The surface this binder covers is largely helical, with exposed aromatic and methionine side chains, scattered glutamates and an adjoining loop. It belongs to the NDxxF motif lipoprotein of Alkalicoccobacillus gibsonii, and against it lies a three-helix minibinder of 74 residues.

The target sequence: MKKWWVSLAVGIAVLTGCNQETIEDAEAEDIEIIDLEDVEIPDTVFESDKEDEVISEDEMKESLATYLDTYGELSDIQFELMERMYEESGKEEKDLMKQVNRQLKKNDDHFSDYIDENTLPDGYEVDTVRTYSYISSSNEFMIEEMEDWTAVFNIPDNVSGREQAKIEEFLDEKGIETTAFK

The starting binder: MMTEEEKERVIALIEELIREVKKRPRIPPMLLGGLRALLAAAKEGLADSAEELREGVEKLVDFFDDDLEPIIRQ

The predicted pose of the binder on its target:
């Protein structure tokens, strides 16, 4: 409990203790709030019309990078919208969030079809499925959490940082660069 | 329902947790997402008590403990 979060433990103890000291002075850091006019949600997500093919290693690397970079871009927008909706929650923010969530699901569905309909190169199948499962389960749970905060008590096992670490090791081993996970 | 004073304290503490987590590289998205969901719940008065929100924070931190432990050793 007191390993990495001594500062966090102090904050949590205040929530449960009789001590009335507050963290009033902790409000100073700026949270950047984007202008909604600057939000551009990608029209295209991962796409492939291949089926019943043997995917080359070079293509698989490119497909993984495209899938992950698209996820990373959409996820960044999702988090920016979440920060804005905490400050003010209007119809425009909610409509943009729905659009982001649709594109995240579309990206996941398209990649799922791609890996299900084709033969992956040797050494890619286990870790590609792991990558897809981690991303798609994370997206699904994030959306659920936004609708019902108590979902936090039922986090799926496959969205752990241990899974992310295995994915990052795989990407590093294959030399695949992505903007995801930063 | 939480009192306004309790609500303000919980919001401030969750905001501090978010700031600390954001200082770390490669933080799992679900840790940050979960903390933001708890923050929204606190602001909107959706939780029955500060203890309930604390339990949610502890669940998130416990779930991601292995991911955060190596970062602290740096």
């Amino acid at each position: 409990m007191k390993k990495w979060w001594v500062s966090l433990a102090v904050g949590i103890a205040v929530l449960t203790g009789c001590n009335q000291e507050t963290i009033e002075d902790a409000e100073a850091e700026d949270i950047e709030i984007i202008d909604l006019e600057d939000v551009e949600i990608p029209d295209t997500v991962f796409e492939s019309d291949k089926e019943d093919e043997v995917i080359s290693e070079d293509e698989m690397k490119e497909s993984l990078a495209t899938y992950l970079d698209t996820y990373g871009e959409l996820s960044d927008i999702q988090f920016e919208l979440m920060e804005r909706m905490y400050e003010e929650s209007g119809k425009e923010e909610k409509d943009l969030m729905k659009q982001v969530n649709r594109q995240l699901k579309k990206n996941d569905d398209h990649f799922s079809d791609y890996i299900d309909e084709n033969t992956l190169p040797d050494g890619y199948e286990v870790d590609t499925v792991r990558t897809y499962s981690y991303i798609s389960s994370s997206n699904e749970f994030m959306i659920e959490e936004m609708e019902d905060w108590t979902a936090v008590f039922n986090i799926p096992d496959n969205v752990s940082g241990r899974e992310q670490a295995k994915i990052e090791e795989f990407l590093d081993e294959k030399g695949i660069e992505t903007t995801a996970f930063k | 329902m939480m009192t306004e004073e309790e609500k303000e304290r919980v919001i401030a503490l969750i905001e501090e947790l978010i700031r600390e987590v954001k200082k770390r590289p490669r933080i799992p998205p679900m840790l940050l997402g979960g903390l933001r969901a708890l923050l929204a719940a606190a602001k909107e008065g959706l939780a029955d008590s500060a203890e309930e929100l604390r339990e949610g924070v502890e669940k998130l931190v416990d779930f991601f403990d292995d991911d955060l432990e190596p970062i602290i050793r740096q």

Every structure and outcome here is a computed prediction, untested by experiment. Each variant is made from the running best, initially the starting binder, and is judged against it.

Is A47L+E52I better, worse or a tie? It is predicted to be worse. Binder A47, in a loop, and E52, in helix 3, both rest against target W149, and once they change the binder has no dependable placement. Branched side chains may fit poorly around that ring, but we cannot separate the two mutations.

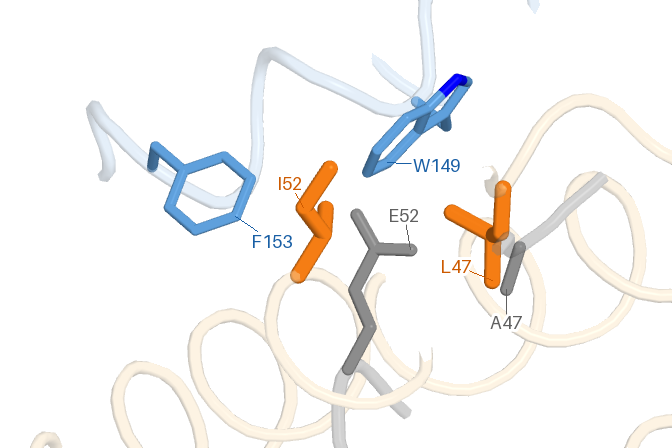
A47L+E52I beside target W149 and F153, with old side chains gray, new ones orange and target residues blue. Each close-up shows one of several predicted models, with close polar atoms joined by dashes; the discussion ignores those that don't recur across predictions.

Suppose we introduce E15R: what happens to binding? It probably weakens. Binder E15, in helix 1, has no lasting contact with the target, yet reversing its charge leaves the docking uncertain. The contacts do not explain this.

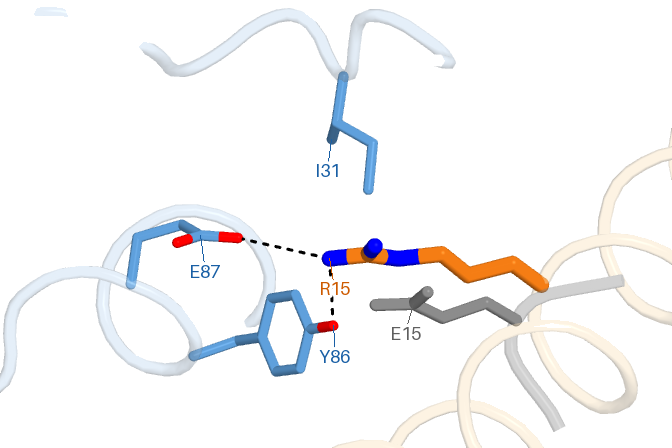
E15R with target I31, Y86 and E87.

What should we expect of D67Q? Binding is likely impaired. Binder D67, in helix 3, lies against target G161 and hydrogen-bonds to the backbone of G161 and R162. Glutamine just leans on target S160, and binder L68 and I72 leave target W4, although binder R26 gains a backbone bond to target F181. A short carboxylate seems better suited to those backbone amides.

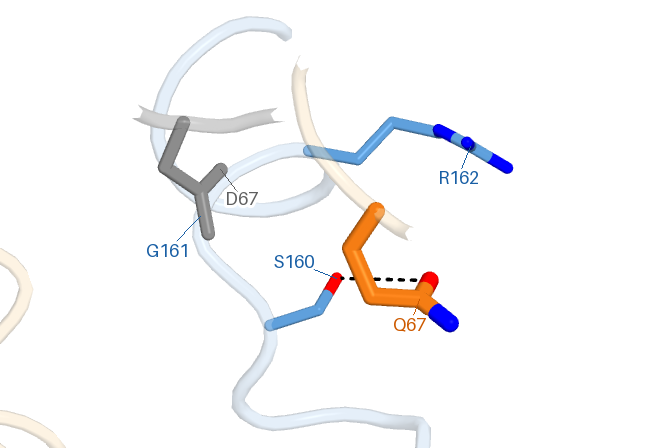
D67Q near target S160, G161 and R162, with the old binder laid onto the new pose.

Does R26F+G56T make a weaker binder? Yes, it is predicted to be far weaker. Binder R26, in a loop, forms a salt bridge with target E168, while binder G56, in helix 3, grazes target V152 and F153. The variant cannot be placed reliably. A bulky ring in the loop or crowding by threonine could be responsible.

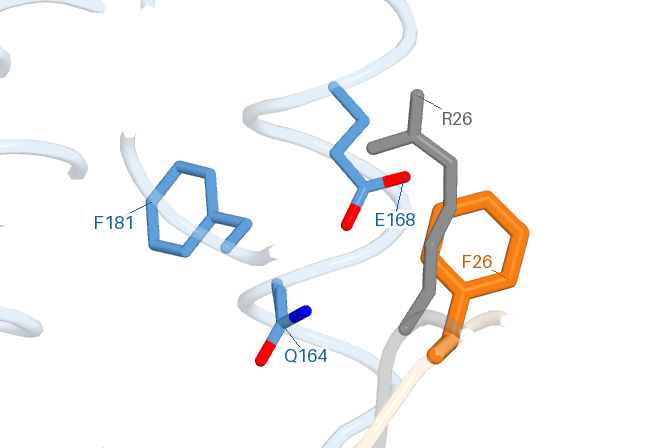
R26F near target Q164, E168 and F181, with the variant laid onto the earlier design's pose.

How would you call K43R+V61A: better, worse or level? The prediction is level. At binder position 43, in helix 2, arginine keeps lysine's contact with target Y86 and adds a salt bridge to target E87. In helix 3, alanine keeps valine's contact with target W5 but gives up W4. Gain and loss may cancel, or neither may matter much.

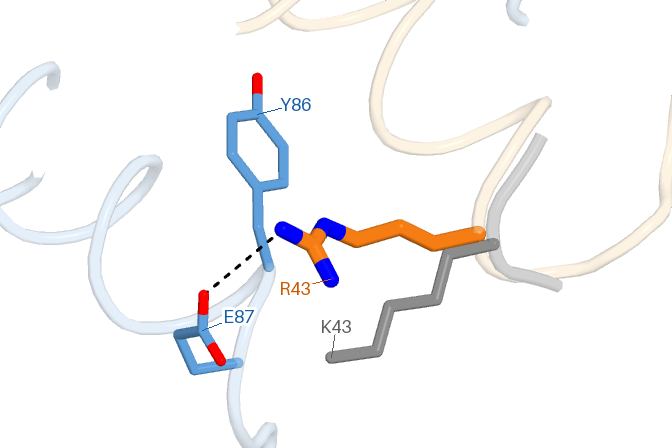
K43R beside target Y86 and E87.

What happens to binding if we make E52A? Probably very little. Alanine only skims target W149 and F153, where glutamate lay against W149, and binder V61 slips off target W4. The glutamate's contact therefore looks dispensable.

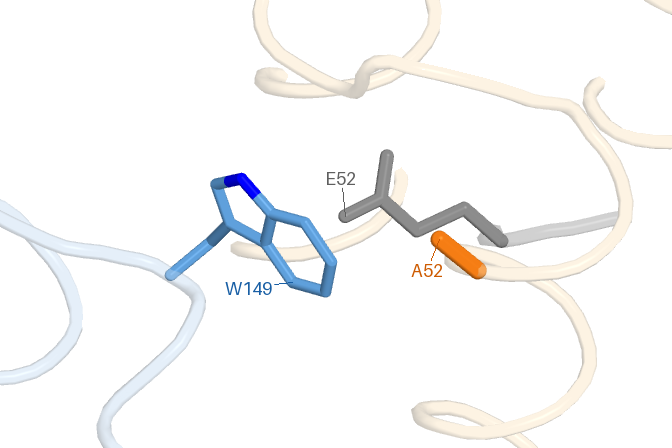
E52A beside target W149.

Where does G33A stand against the running best? Binding is likely comparable. Binder G33, in helix 2, hardly reaches the target, whereas alanine's methyl meets target M142. The binder shifts, and among other changes its M30 trades target S138 and V159 for I155. The methyl appears to redistribute contacts without net benefit.

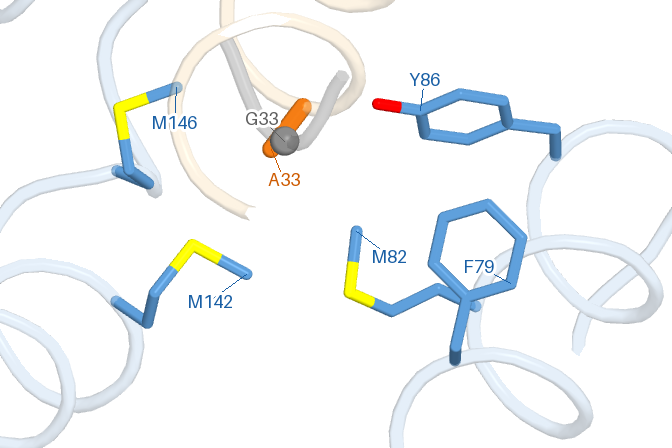
G33A among target F79, M82, Y86, M142 and M146.

Might E52F weaken binding? It is predicted to be about equivalent. Phenylalanine keeps target W149 and extends to T150 and F153, while contacts elsewhere come and go, notably around target W4. Covering more of this aromatic patch does not necessarily buy anything.

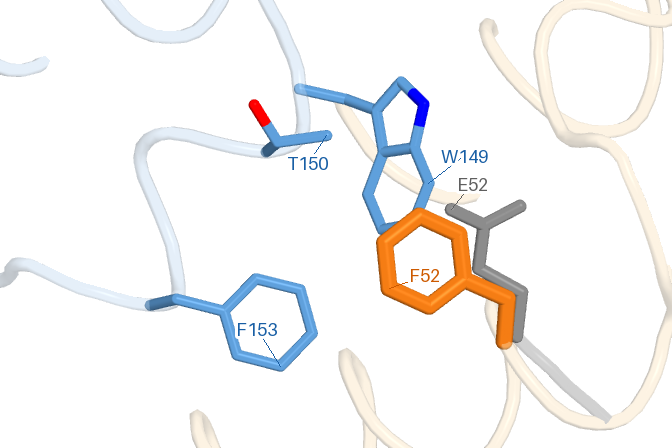
E52F with target W149, T150 and F153.

Is L13W a gain, a loss or a tie? It computes as a tie. Binder L13, in helix 1, has no consistent partner on the target. Tryptophan reaches target V10, but binder I72 loses target W4, perhaps an even exchange of hydrophobic contacts.

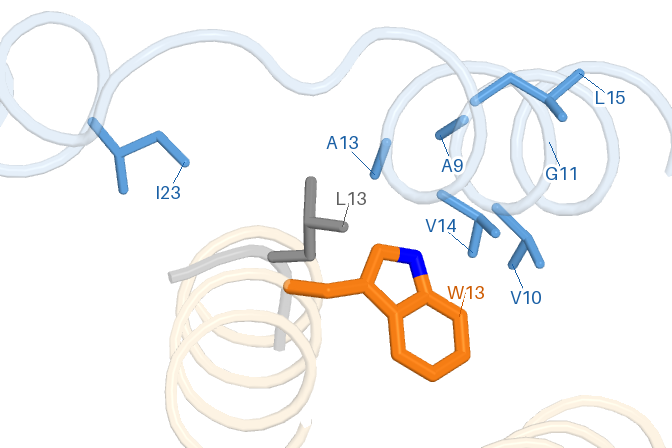
L13W near target A9, V10, V14 and L15.

Suppose V10F goes in: how does binding respond? It likely improves, and this variant becomes the running best. Neither side chain at this helix 1 position holds a contact with the target. Elsewhere, binder R26 gains a backbone hydrogen bond to target Q164, while binder L17, R36 and A37 lose some packing. The larger ring may adjust the binder's own core, though the contacts give no direct explanation.

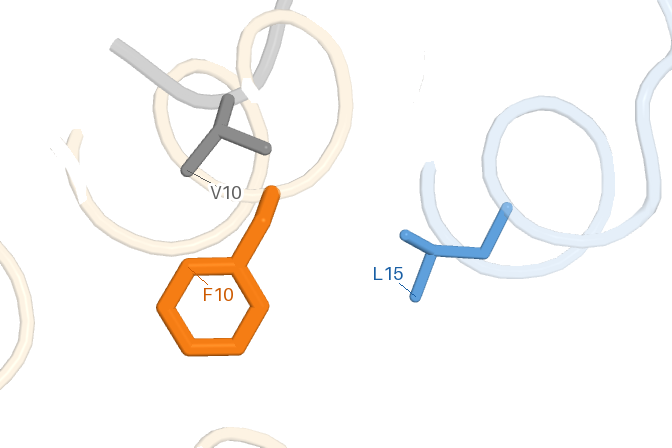
V10F with target L15.

What is the outlook for F63M? Binding is expected to be comparable. Binder F63, in helix 3, spreads over target loop residues I155, P156, D157, V159 and S160. Methionine retains only I155, but binder M30, L60 and I72 pick up contacts that may compensate. The aromatic ring seems replaceable.

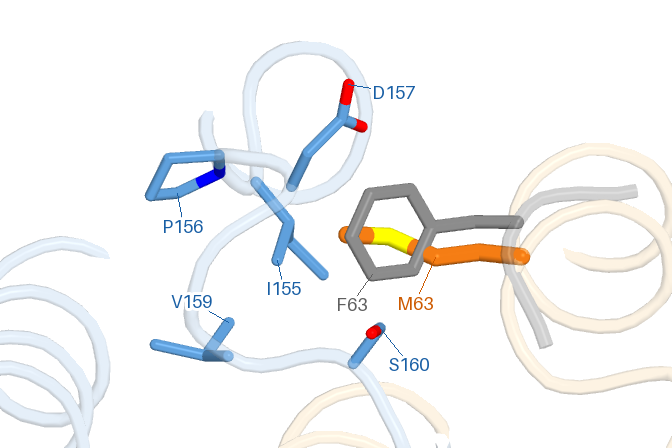
F63M against the target loop from I155 to S160.

Would E6V+L46R make the binder weaker? Yes, much weaker by prediction. Binder E6, in helix 1, has no regular target contact, while binder L46, in a loop, sits against target W149. No trustworthy pose emerges for the variant. Replacing a hydrophobic contact with a charge is a plausible cause, but valine might also unsettle helix 1.

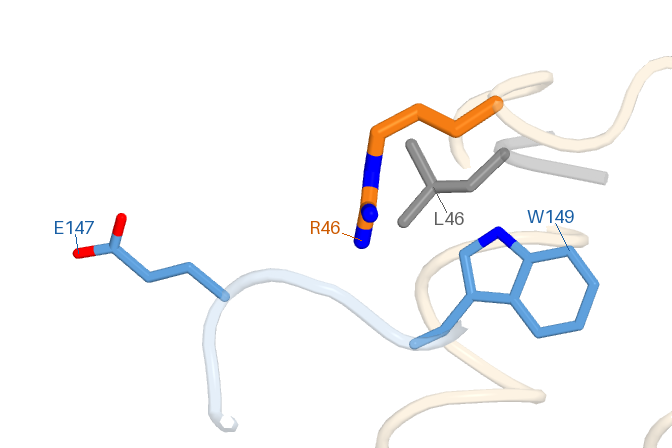
L46R near target E147 and W149.

Does E52R+D66P come out ahead, behind or even? It is computed to fall behind. Both mutations lie in helix 3. Arginine keeps target W149 and adds F153, but proline abolishes the salt bridge from binder D66 to target R162, and binder R26 loses its bond to target Q164. Proline can also distort a helix, making it the likelier culprit, though the pair cannot prove that.

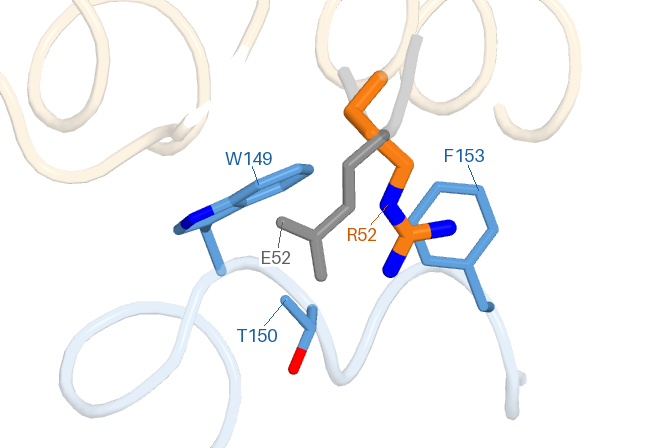
E52R with target W149, T150 and F153.

If M30R is introduced, what becomes of binding? It probably weakens greatly. Binder M30, in helix 2, nestles among target S138, F141, M142, E145 and V159. With arginine there, the binder finds no convincing position. Burying a charge in this largely hydrophobic pocket is presumably too costly, even with a glutamate nearby.

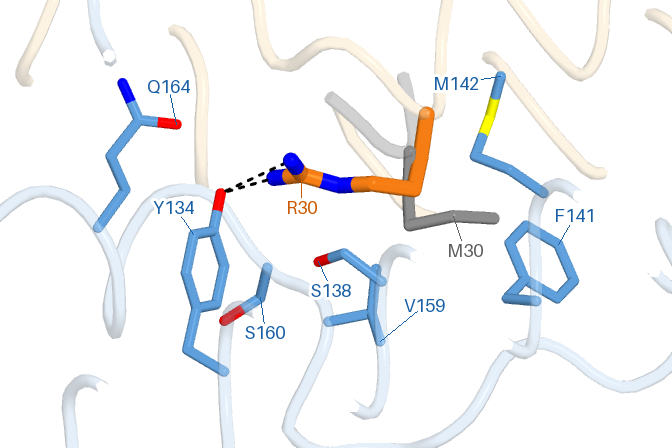
M30R among target Y134, S138, F141, M142 and V159.

How should D66Y compare with the running best? Binding is likely impaired. Tyrosine merely brushes target R162, with which aspartate forms a salt bridge. The binder moves and its F63 loses target P156, D157 and V159, although its K43 gains a salt bridge to target E87. As with the proline variant, the lost charge pair may be what matters.

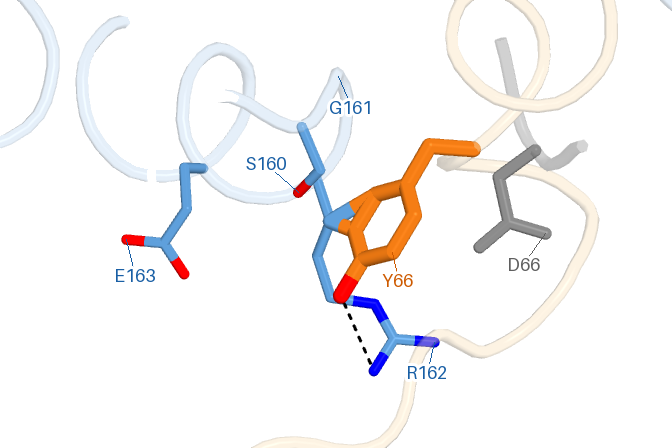
D66Y beside target S160, G161, R162 and E163.

Can you tell whether R26G+F63R weakens binding? It is predicted to strengthen it, and both mutations join V10F in the running best. Glycine keeps the backbone hydrogen bond to target Q164 but gives up target E168 and F181. Where phenylalanine only lay against the target loop, arginine hydrogen-bonds to the backbone of I155, P156 and V159 while still touching I155 and S160. The binder resettles, its G34 backbone bonding to target E145 and its D65 pairing with target R162. Arginine suits exposed carbonyls and glycine may let the binder's loop relax, but neither can claim the credit alone.

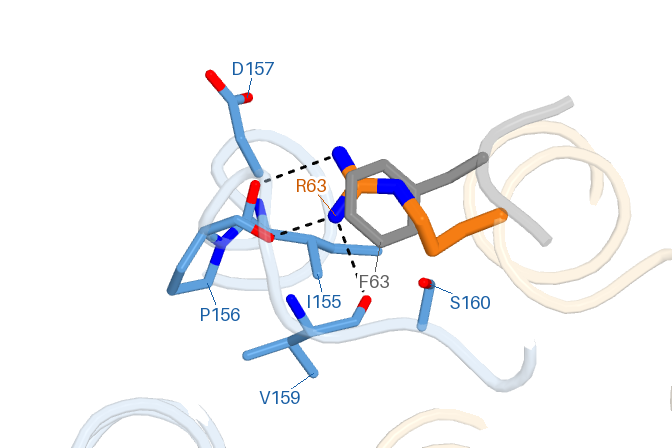
F63R with target I155, P156, D157, V159 and S160.

Which is M30V: better, worse or a tie? The prediction is better, so it is carried into the running best. Valine keeps methionine's contacts with target S138, F141, M142 and V159, dropping only Y134. No new contact explains the gain. A compact, less flexible hydrophobic side chain may settle into the pocket more easily.

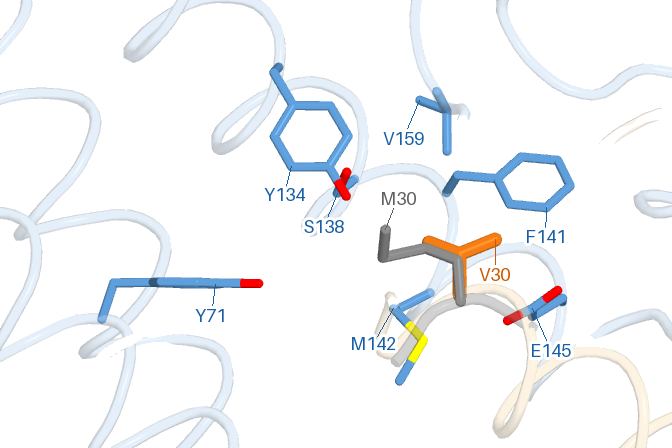
M30V among target Y134, S138, F141, M142 and V159.

Suppose we make K43E: does binding change? Probably hardly at all, and the running best stays. Glutamate nearly loses lysine's contact with target Y86, while binder L13 replaces I72 against target L8. Together with the earlier arginine variant, this suggests that charge matters little here.

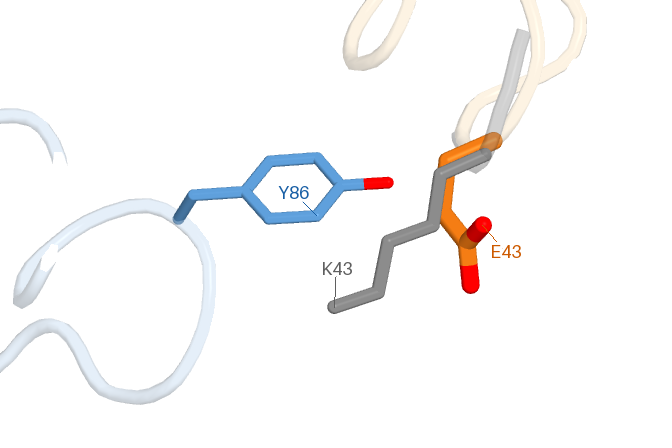
K43E beside target Y86.

The best design overall is V10F+R26G+M30V+F63R, predicted to be far better than the start, with a confidently modelled interface.

Its sequence: MMTEEEKERFIALIEELIREVKKRPGIPPVLLGGLRALLAAAKEGLADSAEELREGVEKLVDRFDDDLEPIIRQ

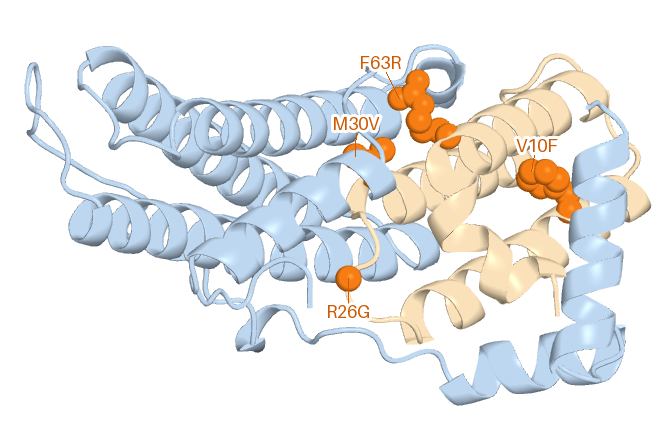
The whole final complex, with the target pale blue, the binder pale orange and the side chains that differ from the start as orange spheres.

What, then, does this target want? The predictions favor a compact hydrophobic side chain at binder position 30, in the pocket lined by target F141, M142 and V159. They favor arginine at binder 63, bonding to the target loop's backbone, in company with glycine at 26, and phenylalanine at binder 10, which seems to act indirectly. Aspartates are worth keeping at binder 66, which pairs with target R162, and at binder 67. Around these, binder A37, L38, A41, L46, A47 and L53 give target W149 a nonpolar cradle, binder L32 and L39 cover target F79 and Y86, and binder K22 and R36 pair with target E83.

Binder positions 13, 33, 43 and 52 tolerate some change without reward. The predictions disfavor arginine at binder 15 and especially at 30. They also warn against A47L+E52I, E52R+D66P and, more strongly, R26F+G56T and E6V+L46R, although the blame within each pair remains open.